Mutations in an antibody Fv against a Streptomycetaceae carrier domain-containing protein

The target is a carrier domain-containing protein from Streptomycetaceae, with the sequence: MTEDEIRAAVREVALEILELEPEELADEADLEDLGGDSIMRLELVSALQQRLGVRYTVDDEVRINSVKSAVEITQNVLAS

Starting Fv, with its heavy chain (HC) and light chain (LC) each numbered sequentially: VH: QVQLVQSGAEVKKPGASVKVSCKASGYTYSRYLIHWVRQAPGQGLEWIGKIDVEDGDTHFNQKFEDRATLTVDRSTSTVYMELSSLRSEDTAVYYCAKEVRSVLLYWGQGTTVTVSS VL: DIQMTQSPSSLSASVGDRVTITCRTSGNVGGWLAWYQQKPGKAPKLLIYNAANLLDAVPSRFSGSGSGTDYTLTISSLQPEDFATYYCQHIDDYSVTFGGGTKVEIK

Computed backbone of the complex, before any changes:
């Protein structure tokens, strides 16, 4: 998958879970600041695993806090 | 936002079977992985097994593998747990729970099953 | 199979006390450990996931720590509503294991 394909999938999941319009979700923004509570965060990471066909570690999850970081972590997982 | 609603209490005799339902509702973004956990009076939590609602795939605690059956009705988002050849030690509260990210995040209200002669 | 040993099995403490509950695992669970609170007649409720991540709705007096095979749940200042039984839990791909539980009674 290309970086653009990963970003598109991550953005789609995040917009759905956070109930945001596309312009409200900046890639660098902290998802917690955008209304992502702890339950939504658990759902987000679970949905990304399923959508992208990847398995995140505990350490990976800790590092996923924005669209940008989710893309970077997913790229690392896919390269392994 | 996810709710799990279980069927009502059951009273059974030894040797009988019981079937408990767990209906899922509400919006979720993750796959429906439903676990069953029981708790005998005064005892801890004991895992029975799990089912993936989408494809019906199941995994069981070896202790229950011969007696427990998990099935799903996808049209109603309802999971069923059947336990056969009941014994008095099967008296417990039976919970369904939904897994998200390796935790049991959403729980049903519990179903009391009493097995007595 | 991972075995999980909680200690103590029960304790009694006063309001305001610091309470520590331990969970020891038979093998390294890599931080994949959760803590649940259960009150009489109720289903368990998730407090902490990934060893140390507190759910937003859970009071900040609760905390989790640990790594490898040794994990703790701490209540920094015990409140009357905290009397309950606490369970640690681990899920791998095919199984779920709970600790034996720790009953916390308020004096």

All structures and binding effects described here are computed predictions, and none has been measured in a laboratory.

The first mutant, HC Y106V, replaces a CDR-H3 tyrosine that hydrogen bonds to target E43. Predicted affinity is down, and the starting design remains the parent. The valine makes no stable contact with the target, and HC L105 loses its packing against target L42. A short, branched side chain probably cannot fill the space that the tyrosine occupies.

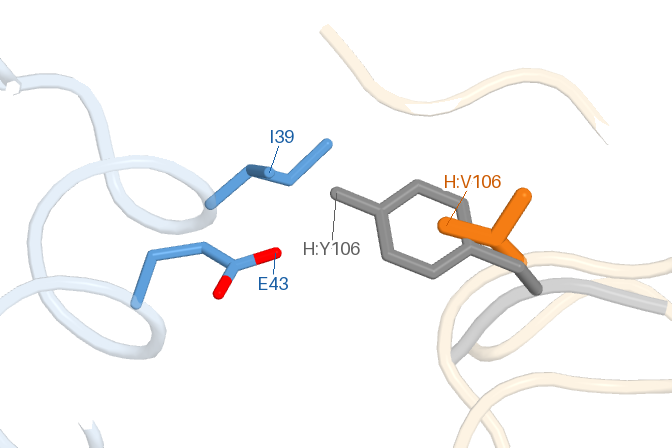
HC Y106V near target I39 and E43, with the old side chain in gray, the new one in orange and target residues in blue. The close-ups each come from a single predicted structure, whose polar contacts are dashed; some don't hold up in repeat predictions, and the text doesn't count them.

LC W32Y changes a CDR-L1 tryptophan that rests against target T57 and V58. The mutation appears to improve predicted binding, and this mutant becomes the parent. The tyrosine keeps both contacts and adds a hydrogen bond to the backbone of target Y56, while HC V103 gains contact with target L42. The smaller ring may fit this stretch of the target better than the bulky indole.

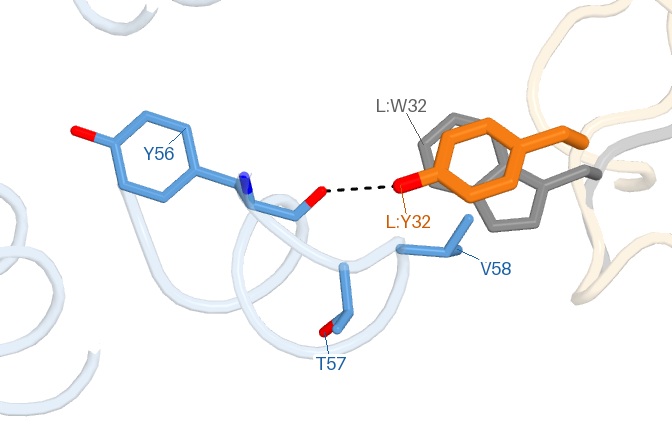
LC W32Y beside target Y56, T57 and V58.

The next mutant combines HC T28Y with LC D56N. In the parent, HC T28 in CDR-H1 hydrogen bonds to target E43, and LC D56 in CDR-L2 lies against target D37 and S38, hydrogen bonding with the latter. Together the mutations lower predicted affinity, and neither is kept. HC Y28 has no lasting target contact, while LC N56 still hydrogen bonds to target S38 but no longer packs against it. Either change could be responsible, and this mutant alone cannot separate them.

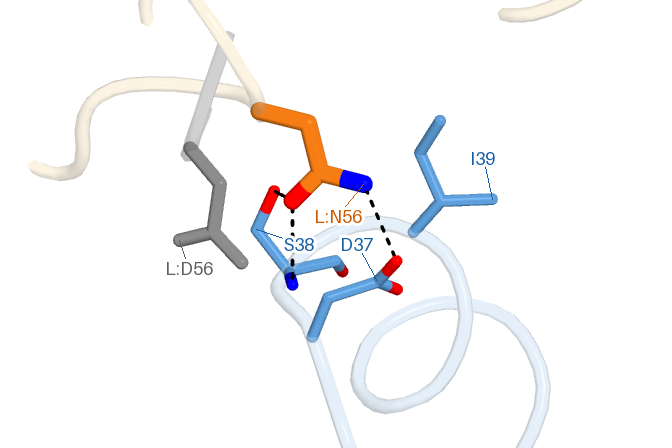
LC D56N beside target D37, S38 and I39.

HC S30Y and LC L55T replace a CDR-H1 serine that hydrogen bonds to target E43 and a CDR-L2 leucine that only grazes target S38 and L42. The pair appears strongly detrimental to modelled binding, so the parent stands. HC Y30 trades the hydrogen bond for packing against target A47, Q50 and R51, and LC T55 meets target I39. Elsewhere, HC Y29 loses target I17 and HC V103 loses target L42. Disturbed hydrophobic packing may outweigh the new contacts.

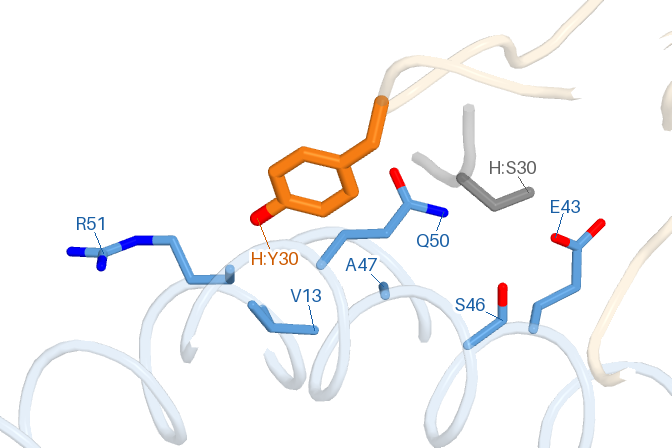
HC S30Y with target V13, E43, S46, A47, Q50 and R51.

HC Y29E and HC V100P alter a CDR-H1 tyrosine that touches target E16 and I17 and a CDR-H3 valine that sits against target L42 and E43. This combination seems to hurt predicted binding severely and is dropped. HC E29 contacts target A47 instead, HC P100 makes only glancing contact, and HC S30 loses its hydrogen bond to target E43. A carboxylate is probably unwelcome near this acidic surface, and proline may distort CDR-H3, but their separate costs are unknown.

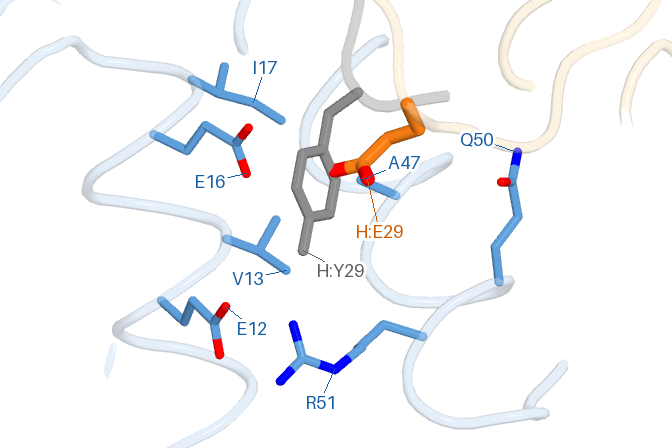
HC Y29E with target E12, V13, E16, I17, A47, Q50 and R51.

HC R101L removes a CDR-H3 arginine that packs against target L42, V45, Q49 and E61, forms a salt bridge with that glutamate, and hydrogen bonds to the backbone of target Y56. Engagement with the target is predicted to remain about steady, and the parent is retained. The leucine contacts target L42, V45, S46 and E61 without either polar interaction. Nonpolar packing apparently makes up for their loss, which suggests that the site does not require a positive charge.

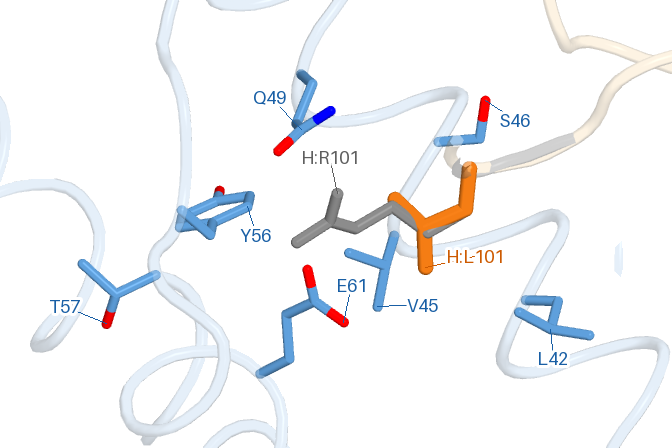
HC R101L among target L42, V45, S46, Q49, Y56, T57 and E61.

HC R101Y replaces the same arginine, which spans the target surface from L42 and V45 to E61, with an aromatic residue. Predicted affinity is up, and the mutation joins LC W32Y in the parent. The tyrosine lies against target L42, V45 and Q49, and its backbone hydrogen bonds to target S46. Target E61 now takes hydrogen bonds from LC Y49 and LC N53 and loses the one from LC N50. A broad, rigid ring may cover this helical face better than arginine or leucine, while the light chain satisfies the glutamate.

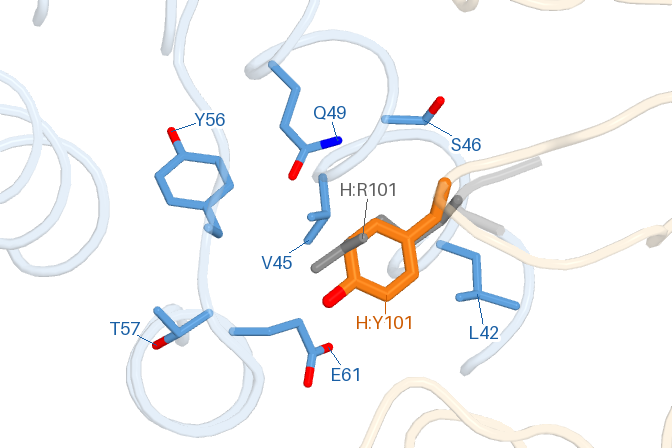
HC R101Y among target L42, V45, S46, Q49, Y56, T57 and E61.

HC S30Q lengthens a serine that, in this parent, hydrogen bonds to target E43 and touches target S46. It appears to have little effect on predicted binding and is not carried forward. The glutamine merely brushes target Q50, HC T28 also loses its hydrogen bond to target E43, and HC Y29 leaves target I17. These CDR-H1 contacts probably contribute little net binding energy in the model.

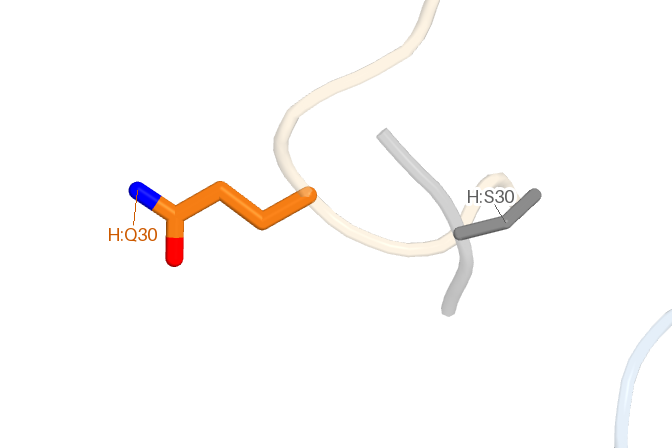
HC S30Q, with the parent overlaid on the mutant's pose and no target residue near enough to draw.

HC E99Q and LC Y32F are introduced together. HC E99 in CDR-H3 has no stable target contact, whereas LC Y32 packs against target T57 and V58 and hydrogen bonds to the backbone of target Y56. The pair appears beneficial to predicted binding, and both mutations enter the parent. LC F32 keeps the packing without the hydrogen bond, so the hydroxyl seems dispensable. HC Q99 still forms no stable contact, but HC Y101 now reaches target E61 and HC V103 regains target L42. Removing a negative charge near an acidic target may help, as may the less polar ring, but neither can be credited alone.

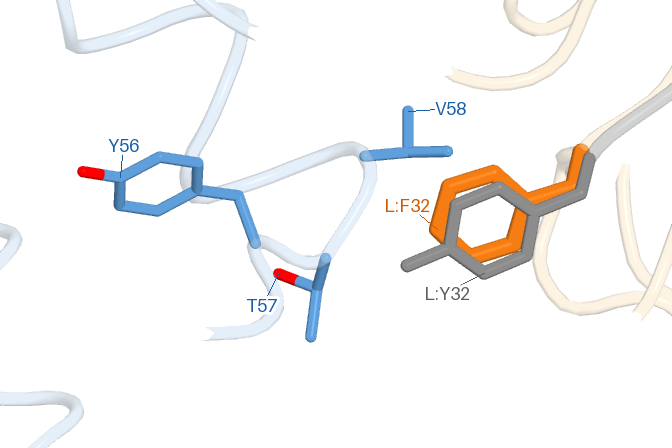
LC Y32F beside target Y56, T57 and V58.

HC Y101R with LC F32W restores two starting residues. In the parent, the tyrosine covers target L42, V45, Q49 and E61, and the phenylalanine covers target T57 and V58. The double reversion seems to hurt computed binding greatly and is discarded. The arginine recovers its salt bridge with target E61, and the tryptophan touches the same residues as the phenylalanine. However, HC V103 loses target L42, and LC Y49 loses its hydrogen bond to target E61. The result agrees with the earlier single mutants and suggests that a six-membered aromatic ring fits better at each position.

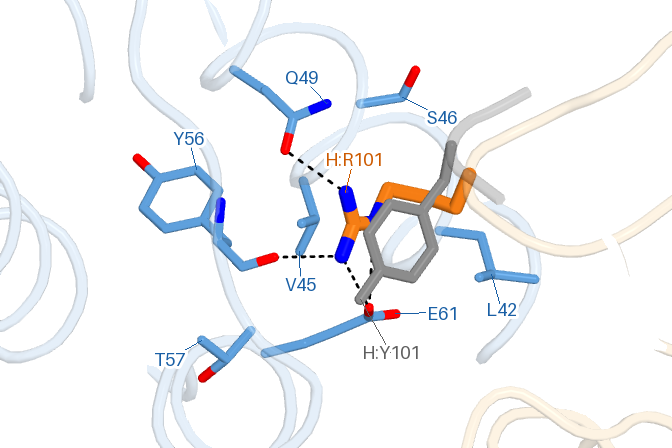
HC Y101R among target L42, V45, S46, Q49, Y56, T57 and E61.

LC N53H changes a CDR-L2 asparagine that hydrogen bonds to target E61. This mutant's engagement with the target is expected to hold roughly steady, and the parent is unchanged. The histidine rests against target R41 instead, while LC Y49 gains a hydrogen bond to that arginine and packing against target E61. The gains and losses plausibly cancel.

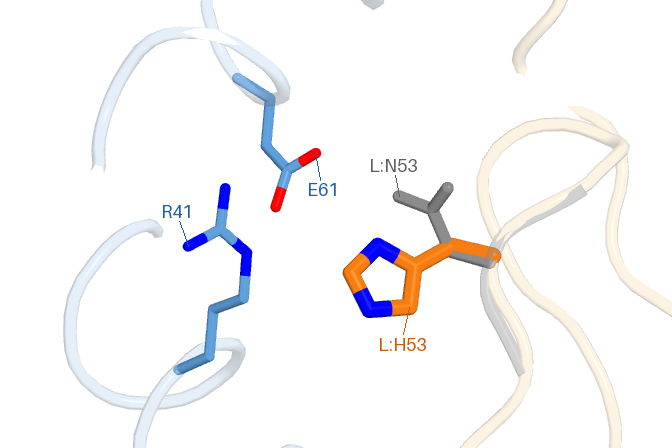
LC N53H near target R41 and E61.

HC T28Y, now on its own, replaces the threonine that hydrogen bonds to target E43. Here the mutation leaves predicted affinity about level, and it is not kept. The tyrosine again finds no stable contact, so the threonine's hydrogen bond seems expendable. This points to LC D56N as the likelier cause of the earlier double mutant's decline, although the parent has changed since then.

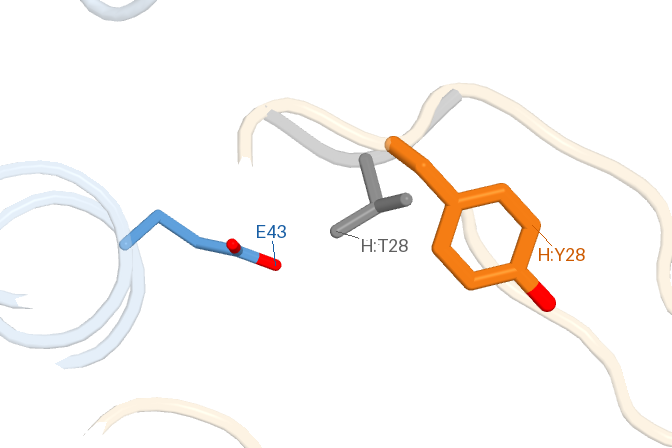
HC T28Y near target E43.

HC S30Y is also made alone, replacing the serine that contacts target E43 and S46. Predicted affinity is essentially flat, and the parent stays. The tyrosine packs against target V13 and A47, perhaps offsetting the lost contacts, which include that of HC Y29 with target I17. The large drop seen with HC S30Y and LC L55T may therefore stem from LC L55T or from the combination, with the same caution about differing parents.

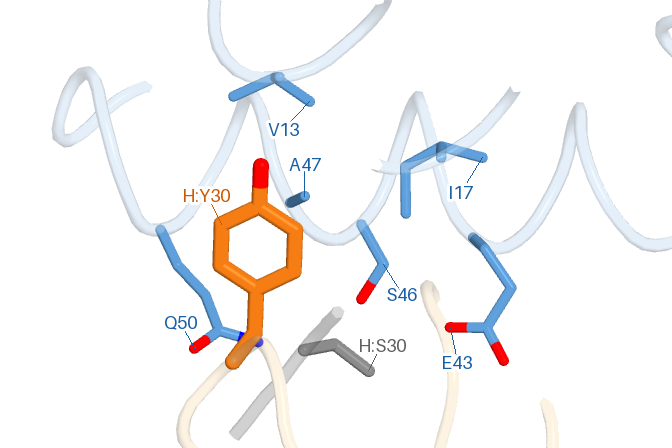
HC S30Y with target V13, I17, E43, S46, A47 and Q50.

HC Y106Q exchanges the tyrosine that hydrogen bonds to target E43 for a flexible polar residue. It appears to impair predicted binding and is not retained. The glutamine preserves the hydrogen bond, but CDR-H1 rearranges its contacts: HC Y29 moves from target I17 to target V13 and A47, and HC S30 loses target E43 and S46. Because valine and glutamine both fall short, the bulk and rigidity of the ring probably matter beyond the hydrogen bond.

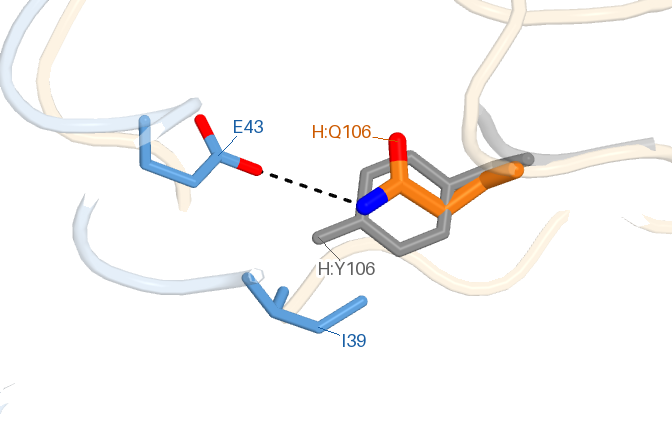
HC Y106Q near target I39 and E43.

HC L33D places a charge at a CDR-H1 position where leucine has no stable target contact. It keeps predicted affinity about the same and is not adopted. The aspartate also stays off the target. HC Y29 shifts from target I17 to target A47 and Q50, and HC S30 releases target E43 and S46, again suggesting that this loop can rearrange at little cost.

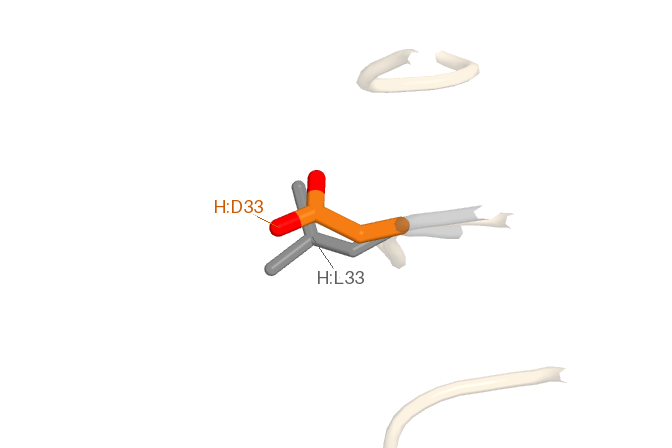
HC L33D, with no target residue near enough to draw.

The best design overall carries HC E99Q, HC R101Y and LC W32F. It is predicted to bind far better than the starting Fv, and its interface is modelled with confidence.

Final sequence: VH: QVQLVQSGAEVKKPGASVKVSCKASGYTYSRYLIHWVRQAPGQGLEWIGKIDVEDGDTHFNQKFEDRATLTVDRSTSTVYMELSSLRSEDTAVYYCAKQVYSVLLYWGQGTTVTVSS VL: DIQMTQSPSSLSASVGDRVTITCRTSGNVGGFLAWYQQKPGKAPKLLIYNAANLLDAVPSRFSGSGSGTDYTLTISSLQPEDFATYYCQHIDDYSVTFGGGTKVEIK

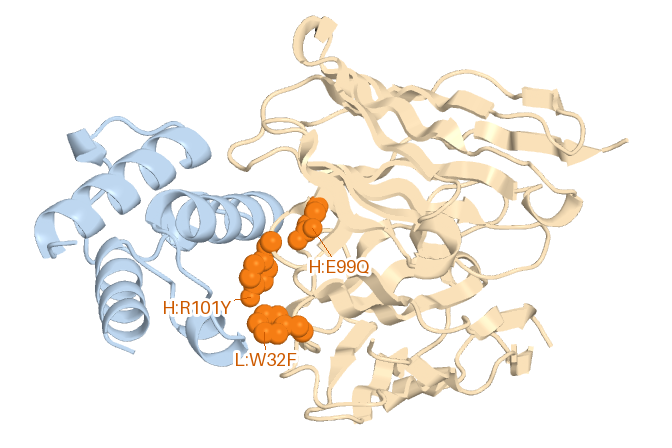
The whole final complex, with the target in pale blue, the binder in pale orange and side chains that differ from the start as orange spheres.

The predictions favor a binder that covers the target's helical face around I39, L42 and V45 with nonpolar and aromatic side chains. HC V100, HC Y101, HC V103, HC L105, LC Y49 and LC L55 supply this cover, and at HC 101 tyrosine is preferred to arginine or leucine. Against target T57 and V58, LC 32 does better with a single aromatic ring than with tryptophan, and the best combination pairs phenylalanine there with neutral glutamine at HC 99. HC 106 favors tyrosine beside target E43, while hydrogen bonds from the light chain can satisfy target E61 without a salt bridge.

HC 28, HC 30, HC 33 and LC 53 tolerate the single mutations tried but gain nothing from them. The predictions argue against removing the ring at HC 106 or restoring the starting residues at HC 101 and LC 32. With less certainty, because these changes appear only in pairs, they also disfavor LC L55T, LC D56N, and an acid at HC 29 combined with proline at HC 100.